Biochemist: The target is a DUF6916 domain-containing protein from Pseudomonadota, and the binder is an antibody Fv.

Target sequence: MSLPDKELFEAHIDDVFEIDFDGQNKSQCHIKEINTSTAPMVKQNSKQFSVVFLTAGPQVYEQGVYAVSHAKLGVFELFLVPVFGDEKEVHYEAVFT

Starting design: VH: QVQLQQSGAELVKPGASVKLSCKASGYTKHFLDMYWVKQRPGQGLEWIGEIRRGSGETNFNEKFKSKATLTVDKSSSTAYMQLSSLTSEDSAVYYCTRDIHMGYWGQGTLVTVSA VL: DIQMTQSPASLSVSVGETVTITCRASENINQFVAWYQQKQGKSPQLLVYAAARLFDGVPSRFSGSGSGTQYSLKINSLQSEDFGSYYCQHKFKSNATFGGGTKLEIK

The predicted pose of the binder on its target:
């Protein structure tokens, strides 16, 4: 199954997604941001983008491959890296190449 | 590509207020979470706070809670920071930056507070 | 508030040397650490996030490492364009504070 592209995530940016961290309970999440690689050091022609998912805290799960699901987009596996966390929320980044 | 364009330099009197702007363009038209940073001349970086696109919720460094007010105009993709009750300690360059990594920075706005 | 103690405050080195800059957090920050470079008169630029992940486009001579309260930025084979100031920042809990900075000068 191919992963969603940037435009598909953008079309669903306000939707609820779920992440299955451990096969026990799915965590609801939302898209916090979708970014393209336009950093000053990046060479031209990069098609990389990233999606940051916001989940409830305080539990921080280690980076890894997790099943992410959406009511219309189905289930897909993403490599997620925790990039922010506090008592209320944790943010996970997936980078697409 | 993401571009952050900040308003021009400000020369203001002690006790006044100033409102700085930061306009986003490029691939961010559906997103406007914005972070603000202060840098006094010859000194390091200080995180001021953030404002979230959807809810307008803000989170501040405690030092700046009574100094700074953050707002967003979604229709123009412009974030604003108002600084109140200015003193010489507020003379600095103020940056806006976006995304969780703070990887995209504006050019900075110089604020000079002078009697 | 979580404090970030960055060292050294300044460093005078030659091109080709290897440089290590360190940050110590006042509590465990779970690898939520970023590193920035700022050349004089310019905006900061992100180098590393999540302690060890290189930001897109950053040269591979830069690397980050660490866990718990201790984190480092390493620059292998320093280039003349690498001089400037370097800052760590934690991104754990509120008040995403920066370290005090390291001024890297070419000897």
């Amino acid at each position: 199954m191919s992963l969603p592209d940037k435009e598909l995530f953008e079309a669903h940016i306000d939707d609820v997604f779920e992440i299955d961290f451990d096969g026990q309970n799915k965590s609801q999440c939302h898209i916090k941001e979708i970014n393209t690689s336009t950093a000053p050091m990046v060479k031209q022609n990069s098609k990389q983008f990233s999606v940051v998912f916001l989940t409830a805290g305080p539990q921080v799960y280690e980076q890894g491959v997790y099943a992410v699901s959406h009511a219309k987009l189905g289930v897909f596996e993403l490599f997620l890296v925790p990039v922010f966390g506090d008592e209320k929320e944790v943010h996970y980044e997936a980078v697409f190449t | 590509q993401v571009q952050l364009q900040q308003s021009g330099a400000e020369l203001v009197k002690p006790g006044a207020s100033v409102k700085l702007s930061c306009k986003a363009s490029g691939y961010t038209k559906h997103f406007l979470d914005m972070y603000w940073v202060k840098q006094r001349p010859g000194q390091g970086l200080e995180w001021i706070g953030e404002i979230r696109r959807g809810s307008g919720e803000t989170n501040f460094n405690e030092k700046f809670k009574s100094k700074a007010t953050l707002t967003v105009d979604k229709s123009s993709s412009t974030a604003y920071m108002q600084l109140s009750s200015l003193t010489s300690e507020d003379s600095a360059v103020y940056y806006c930056t976006r995304d969780i990594h703070m990887g995209y920075w504006g050019q900075g706005t110089l604020v000079t507070v002078s009697a | 508030d979580i404090q970030m103690t960055q060292s050294p405050a300044s460093l005078s080195v030659s091109v080709g040397e290897t440089v290590t800059i360190t940050c110590r957090a006042s509590e465990n920050i779970n690898q939520f650490v970023a590193w920035y470079q700022q050349k004089q008169g310019k905006s900061p630029q992100l180098l590393v996030y999540a302690a060890a992940r290189l930001f897109d486009g950053v040269p591979s001579r830069f690397s980050g490492s660490g866990s718990g309260t201790q984190y480092s930025l390493k620059i292998n084979s320093l280039q003349s364009e690498d001089f400037g100031s370097y800052y760590c920042q934690h991104k754990f809990k509120s008040n995403a504070t920066f370290g005090g900075g390291t001024k890297l000068e070419i000897k």

How does it sit?

Structural biologist: The structures are all models, and every binding outcome is a prediction drawn from them, not a measurement. Numbering is sequential along each chain; binder residues carry VH or VL, and the rest are the target's. VH loops meet the strand bearing K32 and E33, while VL covers the largely hydrophobic stretch from V81 to G85.

Biochemist: Take VH R52->W + VH D99->T + VH Y104->K + VL Y49->V. What do the original residues touch?

Structural biologist: VH R52 pairs with E89, VH D99 lies near the like-charged E33, VH Y104 hydrogen-bonds to the T36 backbone, and VL Y49 contacts V83 and E93. Predicted affinity is lower, and the model finds no reliable placement. Removing a salt bridge and an aromatic contact together may be responsible.

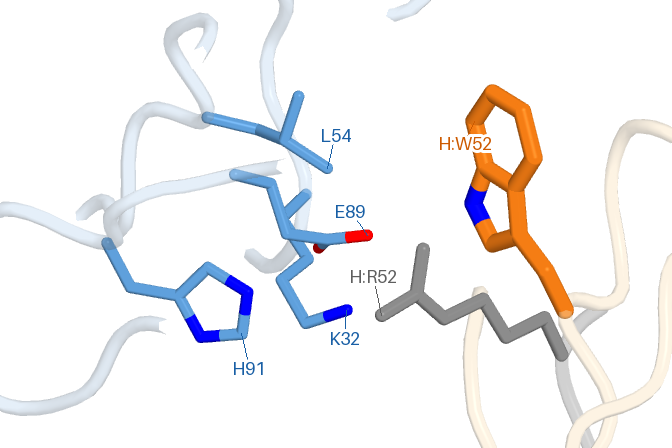
VH R52->W is shown by K32, E89 and H91, with the old side chain gray, the new one orange and target residues blue. Only one of the repeated predictions is pictured each time, with dashes for its possible hydrogen bonds; some don't hold up in repeat predictions, and the text doesn't count them.

Biochemist: What about VH D33->Q + VL F32->Y?

Structural biologist: VH D33 forms a salt bridge with K32, and VL F32 rests on V60 and P82 through G85. The pair gives far lower predicted affinity and no dependable pose. Either the missing charge or a hydroxyl on that nonpolar patch could be the cause.

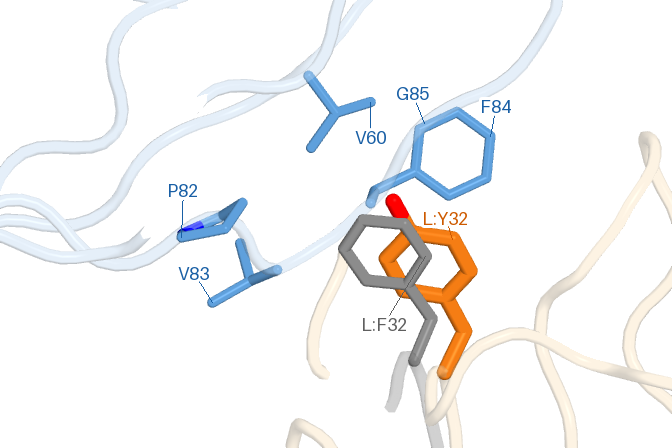
VL F32->Y appears with V60 and P82 through G85.

Biochemist: And VH D99->A + VH H101->N, both in CDR-H3?

Structural biologist: VH D99 neighbors E33, while VH H101 touches V83 and hydrogen-bonds to E93. Predicted affinity is essentially unchanged, so the starting design remains the current lead. The alanine makes no stable contact and the asparagine only grazes its partners, but salt bridges from VH R52 to D86 and VH R98 to E33 may compensate.

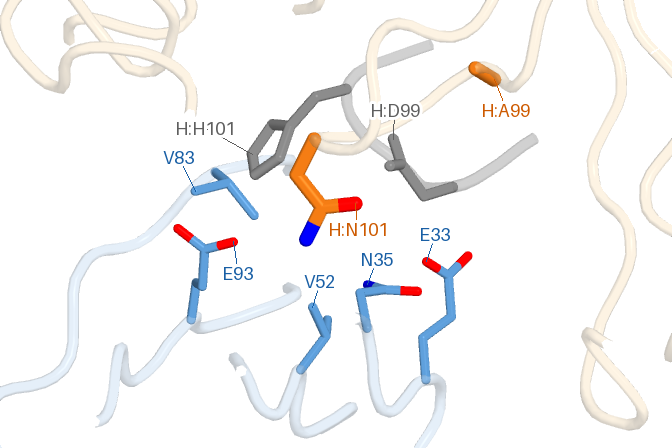
VH D99->A and VH H101->N are drawn near E33, V83 and E93.

Biochemist: How does VH I100->S + VL K91->L fare?

Structural biologist: VH I100, in CDR-H3, lies against K32, V83, F84 and H91; VL K91, in CDR-L3, skims V83 through G85. Predicted affinity is higher, making this the current lead. The serine hydrogen-bonds to H91, the leucine still only skims, and the binder shifts, bringing VH T28 to E10 and I34. A smaller side chain may permit that shift, or removing a charge beside nonpolar residues may help.

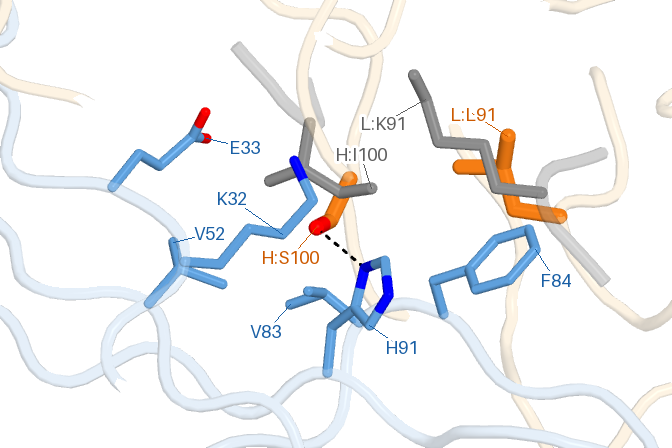
VH I100->S and VL K91->L are shown with V83, F84 and H91.

Biochemist: From there, VH R53->K + VH R98->I + VL F32->E + VL Y49->M?

Structural biologist: VH R53 now pairs with E89 and VH R98 with E33, while VL F32 and VL Y49 flank V83. Here predicted affinity is far lower, with the binding position unresolved. Losing both rings and putting an acid on a hydrophobic surface probably contribute.

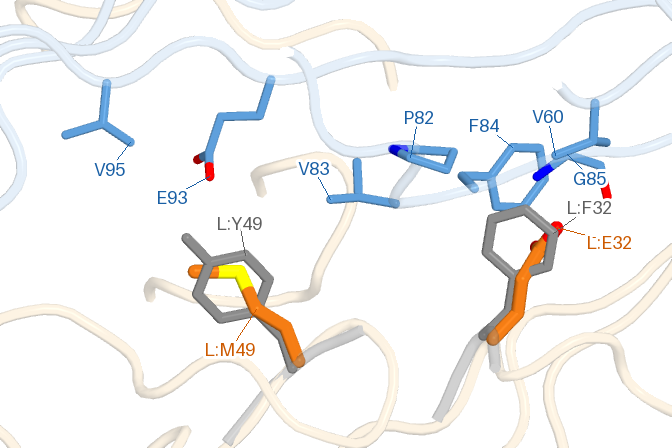
VL F32->E and VL Y49->M are overlaid on the earlier pose, near P82, V83 and E93.

Biochemist: What happens with VH K29->E + VH R98->L?

Structural biologist: VH K29, in CDR-H1, brushes I13, K32 and E33, and VH R98 pairs with E33. They yield lower predicted affinity. Neither replacement holds a contact, and VH T28 loses E10. Making the binder more negative near E33 plausibly hurts.

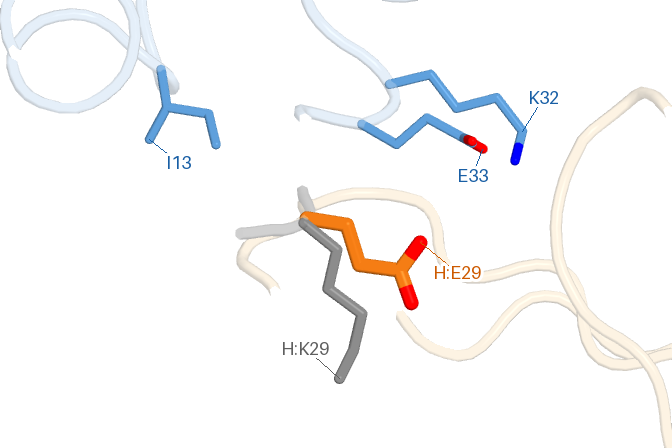
VH K29->E is seen beside I13, K32 and E33.

Biochemist: Consider VH R52->F + VH S100->L + VL A50->S + VL F92->D.

Structural biologist: VH R52 bridges D86 and E89, and VH S100 bonds to H91. VL A50 is just within reach of V81 and P82, as VL F92 is of G85. Predicted affinity is far lower, and no trustworthy pose emerges. Removing an arginine while adding an aspartate probably suits that acidic region poorly.

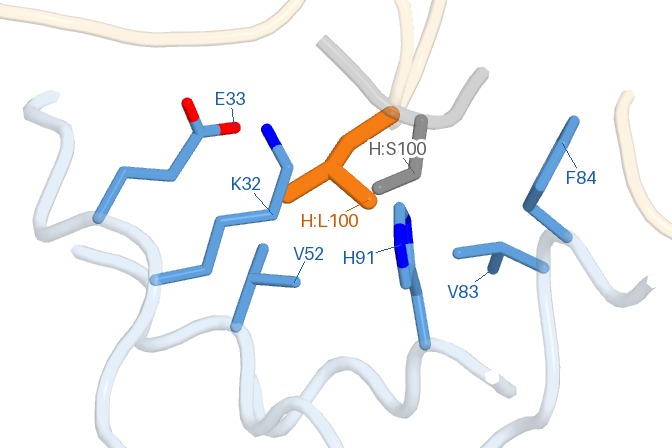
VH S100->L is superimposed on the earlier pose, among V83, F84 and H91.

Biochemist: And VH T28->P + VH K29->Y + VH S100->E + VL F32->P?

Structural biologist: VH T28 bonds to E10 and the I34 backbone, VH K29 lightly meets I13, VH S100 holds H91, and VL F32 covers the V60 patch. The result is far lower predicted affinity, with an uncertain placement. Prolines could distort both CDR1 loops, and the glutamate would sit near E33.

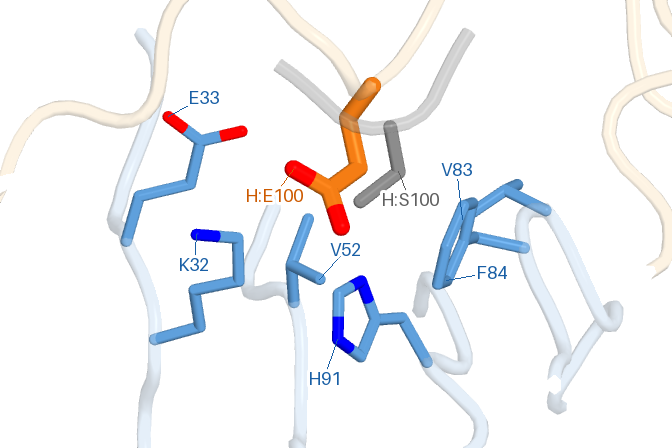
VH S100->E is drawn with K32, E33 and H91.

Biochemist: What of VH K29->S + VH H30->S + VH L32->S + VL A96->L?

Structural biologist: VH K29 makes only glancing contact, VH H30 bonds to D14 and the backbone of I13, I31 and K32, and neither VH L32 nor VL A96 engages steadily. Predicted affinity is far higher, and this becomes the current lead. VH S29 nestles against I13 and K32 and bonds to the I31 backbone, VH S30 bonds to D14, and VH S32 to E33. VH F31 gains contacts with H30 and K32, while VL L96 just reaches F84. Small polar residues may let CDR-H1 fit the strand closely, though no single edit can be credited.

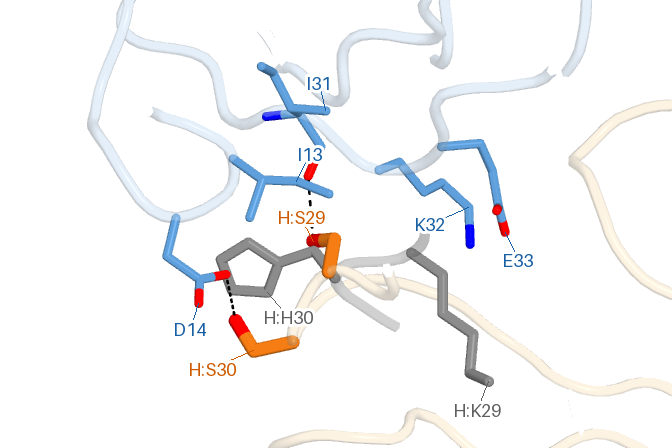
VH K29->S and VH H30->S are shown with I13, D14, I31 and K32.

Biochemist: Then VH R52->M + VL L91->K?

Structural biologist: VH R52, in CDR-H2, pairs with E89, and VL L91 skims V83 through G85. Together they leave predicted affinity far lower. The methionine finds no lasting partner, the restored lysine hardly engages, and VH S29 loses I13 and I31. The missing salt bridge is a likely cause, but the lysine may share the blame.

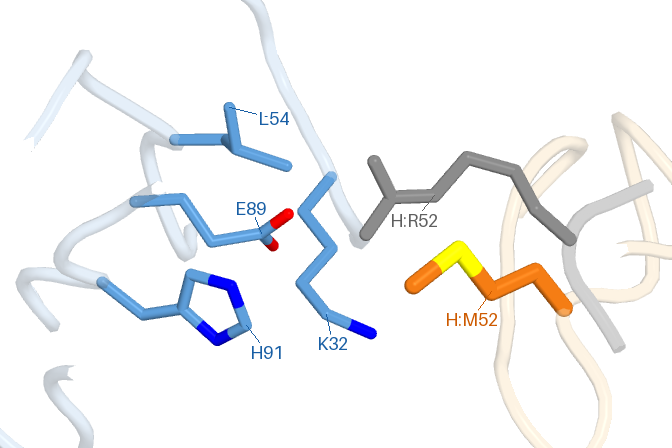
VH R52->M appears near K32, E89 and H91.

Biochemist: How about VH R98->K + VL R53->P?

Structural biologist: VH R98 pairs with E33, and VL R53, in CDR-L2, leans on V81. For this variant, predicted affinity is lower. The lysine keeps the salt bridge and bonds to N35, but the proline scarcely meets V81 and CDR-H1 rearranges its contacts. Keeping the charge evidently isn't enough for this combination.

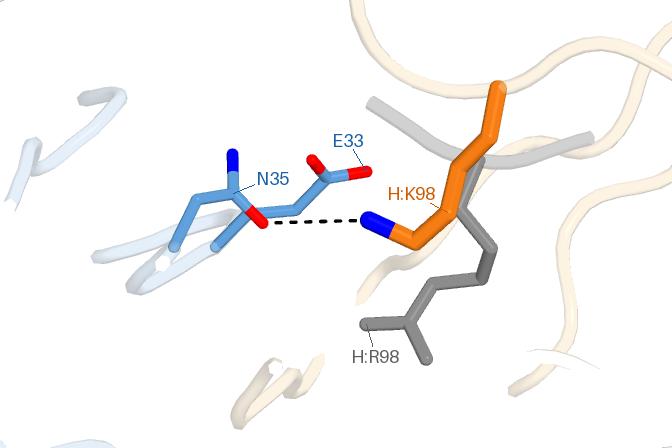
VH R98->K is pictured with E33 and N35.

Biochemist: What does VH S29->R + VH S30->N do?

Structural biologist: VH S29 fits against I13, I31 and K32, and VH S30 bonds to D14. Lower affinity is predicted. The arginine gains a salt bridge to D14, but the asparagine disengages and VH F31 loses H30. Larger residues may disturb the loop's fit more than the new bridge repays.

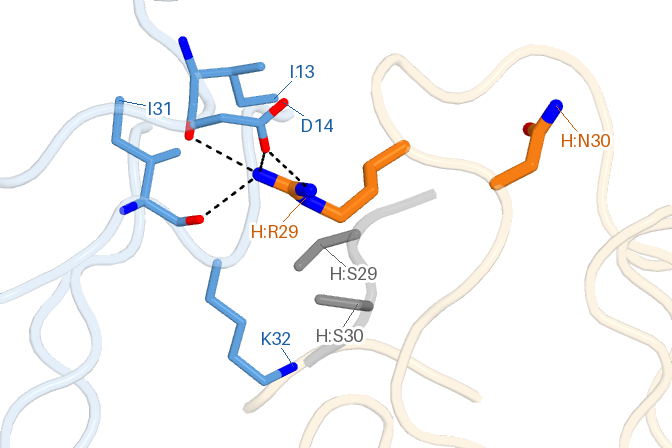
VH S29->R and VH S30->N are shown near I13 and D14, with the old binder overlaid on the new pose.

Biochemist: Take VH S29->H + VH F31->E + VH S100->R + VL F32->Y.

Structural biologist: VH S29 touches I13 and K32, VH F31 spans H30, K32 and L54, VH S100 bonds to H91, and VL F32 covers its patch. Predicted affinity comes out far lower. The histidine keeps the serine's contacts, but the glutamate gives up H30 and L54, the arginine swaps H91 for F84, and the tyrosine loses V60. Bonds from CDR-H1 to D14 and E33 also vanish, so the cost is probably shared.

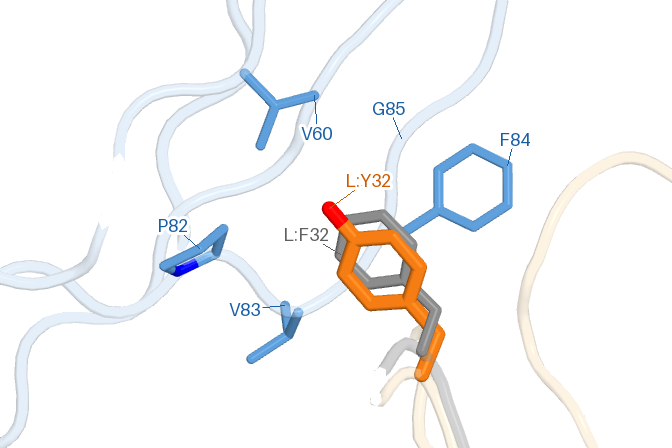
VL F32->Y is displayed against V60 and P82 through G85.

Biochemist: And VH F31->Y + VL S94->R?

Structural biologist: VH F31 lies on H30, K32 and L54, while VL S94, in CDR-L3, has no regular partner. With these, predicted affinity is higher, and the variant takes over as the current lead. The tyrosine preserves the ring's contacts; the arginine lies along F84 and forms a salt bridge with D86. Those additions suggest the arginine helps, although it isn't tested alone.

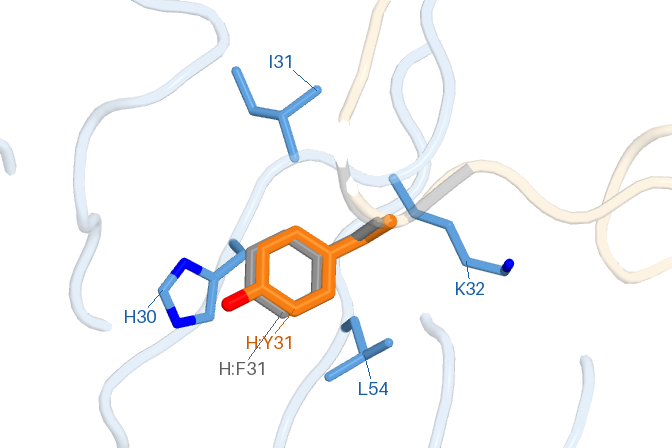
VH F31->Y is shown with H30, K32 and L54.

Biochemist: What about VH Y31->L + VH D33->W + VH H101->I + VL D56->F?

Structural biologist: VH Y31 spans H30, K32 and L54, VH D33 pairs with K32, VH H101 bonds to E93, and VL D56 to S37. This set has far lower predicted affinity. The leucine retains only H30, the tryptophan bonds to E89, the isoleucine meets V83, and the phenylalanine touches S37 and V95. The new packing apparently cannot replace the lost polar pairings and ring contacts.

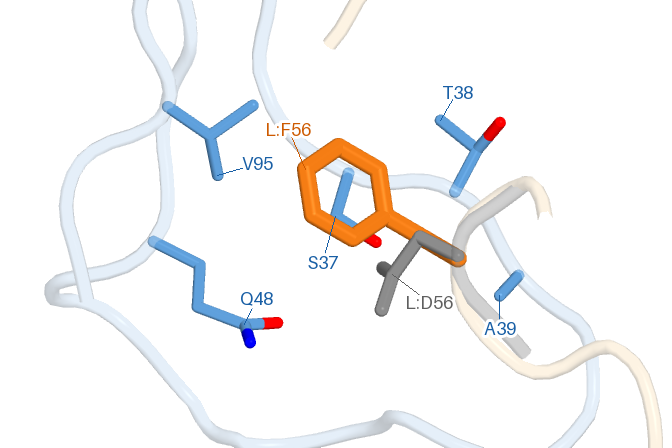
VL D56->F is drawn near S37, A39 and V95.

Biochemist: And VH S32->G + VH S100->Q + VH Y104->M + VL R94->A?

Structural biologist: VH S32 bonds to E33, VH S100 to H91, VH Y104 rests on N35, and VL R94 engages F84 and D86. Predicted affinity is far lower. The glutamine still bonds to H91 and adds contacts, but the other replacements make little or no contact, which probably outweighs that.

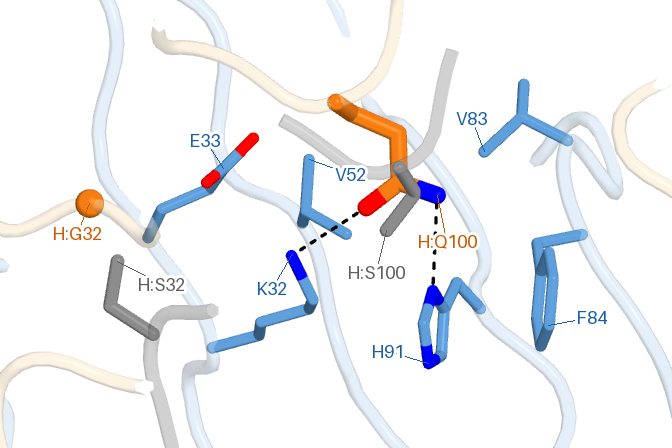
VH S100->Q and VH S32->G appear with E33, V83 and H91.

Biochemist: Which design comes out best overall?

Structural biologist: The current lead, carrying VH K29->S + VH H30->S + VH F31->Y + VH L32->S + VH I100->S + VL K91->L + VL S94->R + VL A96->L. Its modelled interface is confident, and its predicted affinity is far higher than the starting design's.

Final design: VH: QVQLQQSGAELVKPGASVKLSCKASGYTSSYSDMYWVKQRPGQGLEWIGEIRRGSGETNFNEKFKSKATLTVDKSSSTAYMQLSSLTSEDSAVYYCTRDSHMGYWGQGTLVTVSA VL: DIQMTQSPASLSVSVGETVTITCRASENINQFVAWYQQKQGKSPQLLVYAAARLFDGVPSRFSGSGSGTQYSLKINSLQSEDFGSYYCQHLFKRNLTFGGGTKLEIK

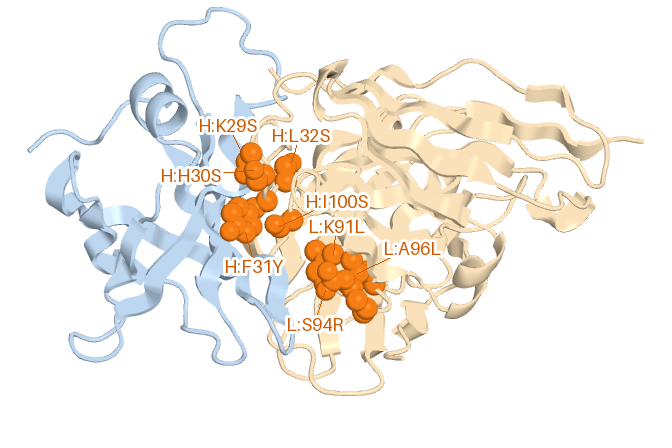
The whole complex shows the target in pale blue, the binder in pale orange and the changed side chains as orange spheres.

Biochemist: So what does this target want from a binder?

Structural biologist: Along the H30 to E33 strand, the predictions favor small polar residues at VH 29, 30 and 32, with an aromatic ring at VH 31. They favor serine at VH 100 facing H91, and complementary charges: VH D33 for K32, VH R52 for E89, VH R98 for E33 and VL R94 for D86. Over V60 and V81 through G85, they favor VL F32 and VL Y49, with leucines at VL 91 and 96.

They disfavor trading those salt bridges for neutral side chains, enlarging the serines, or putting acids or prolines in place of the contact rings. Because the edits always come in groups, each preference for a single position remains an inference.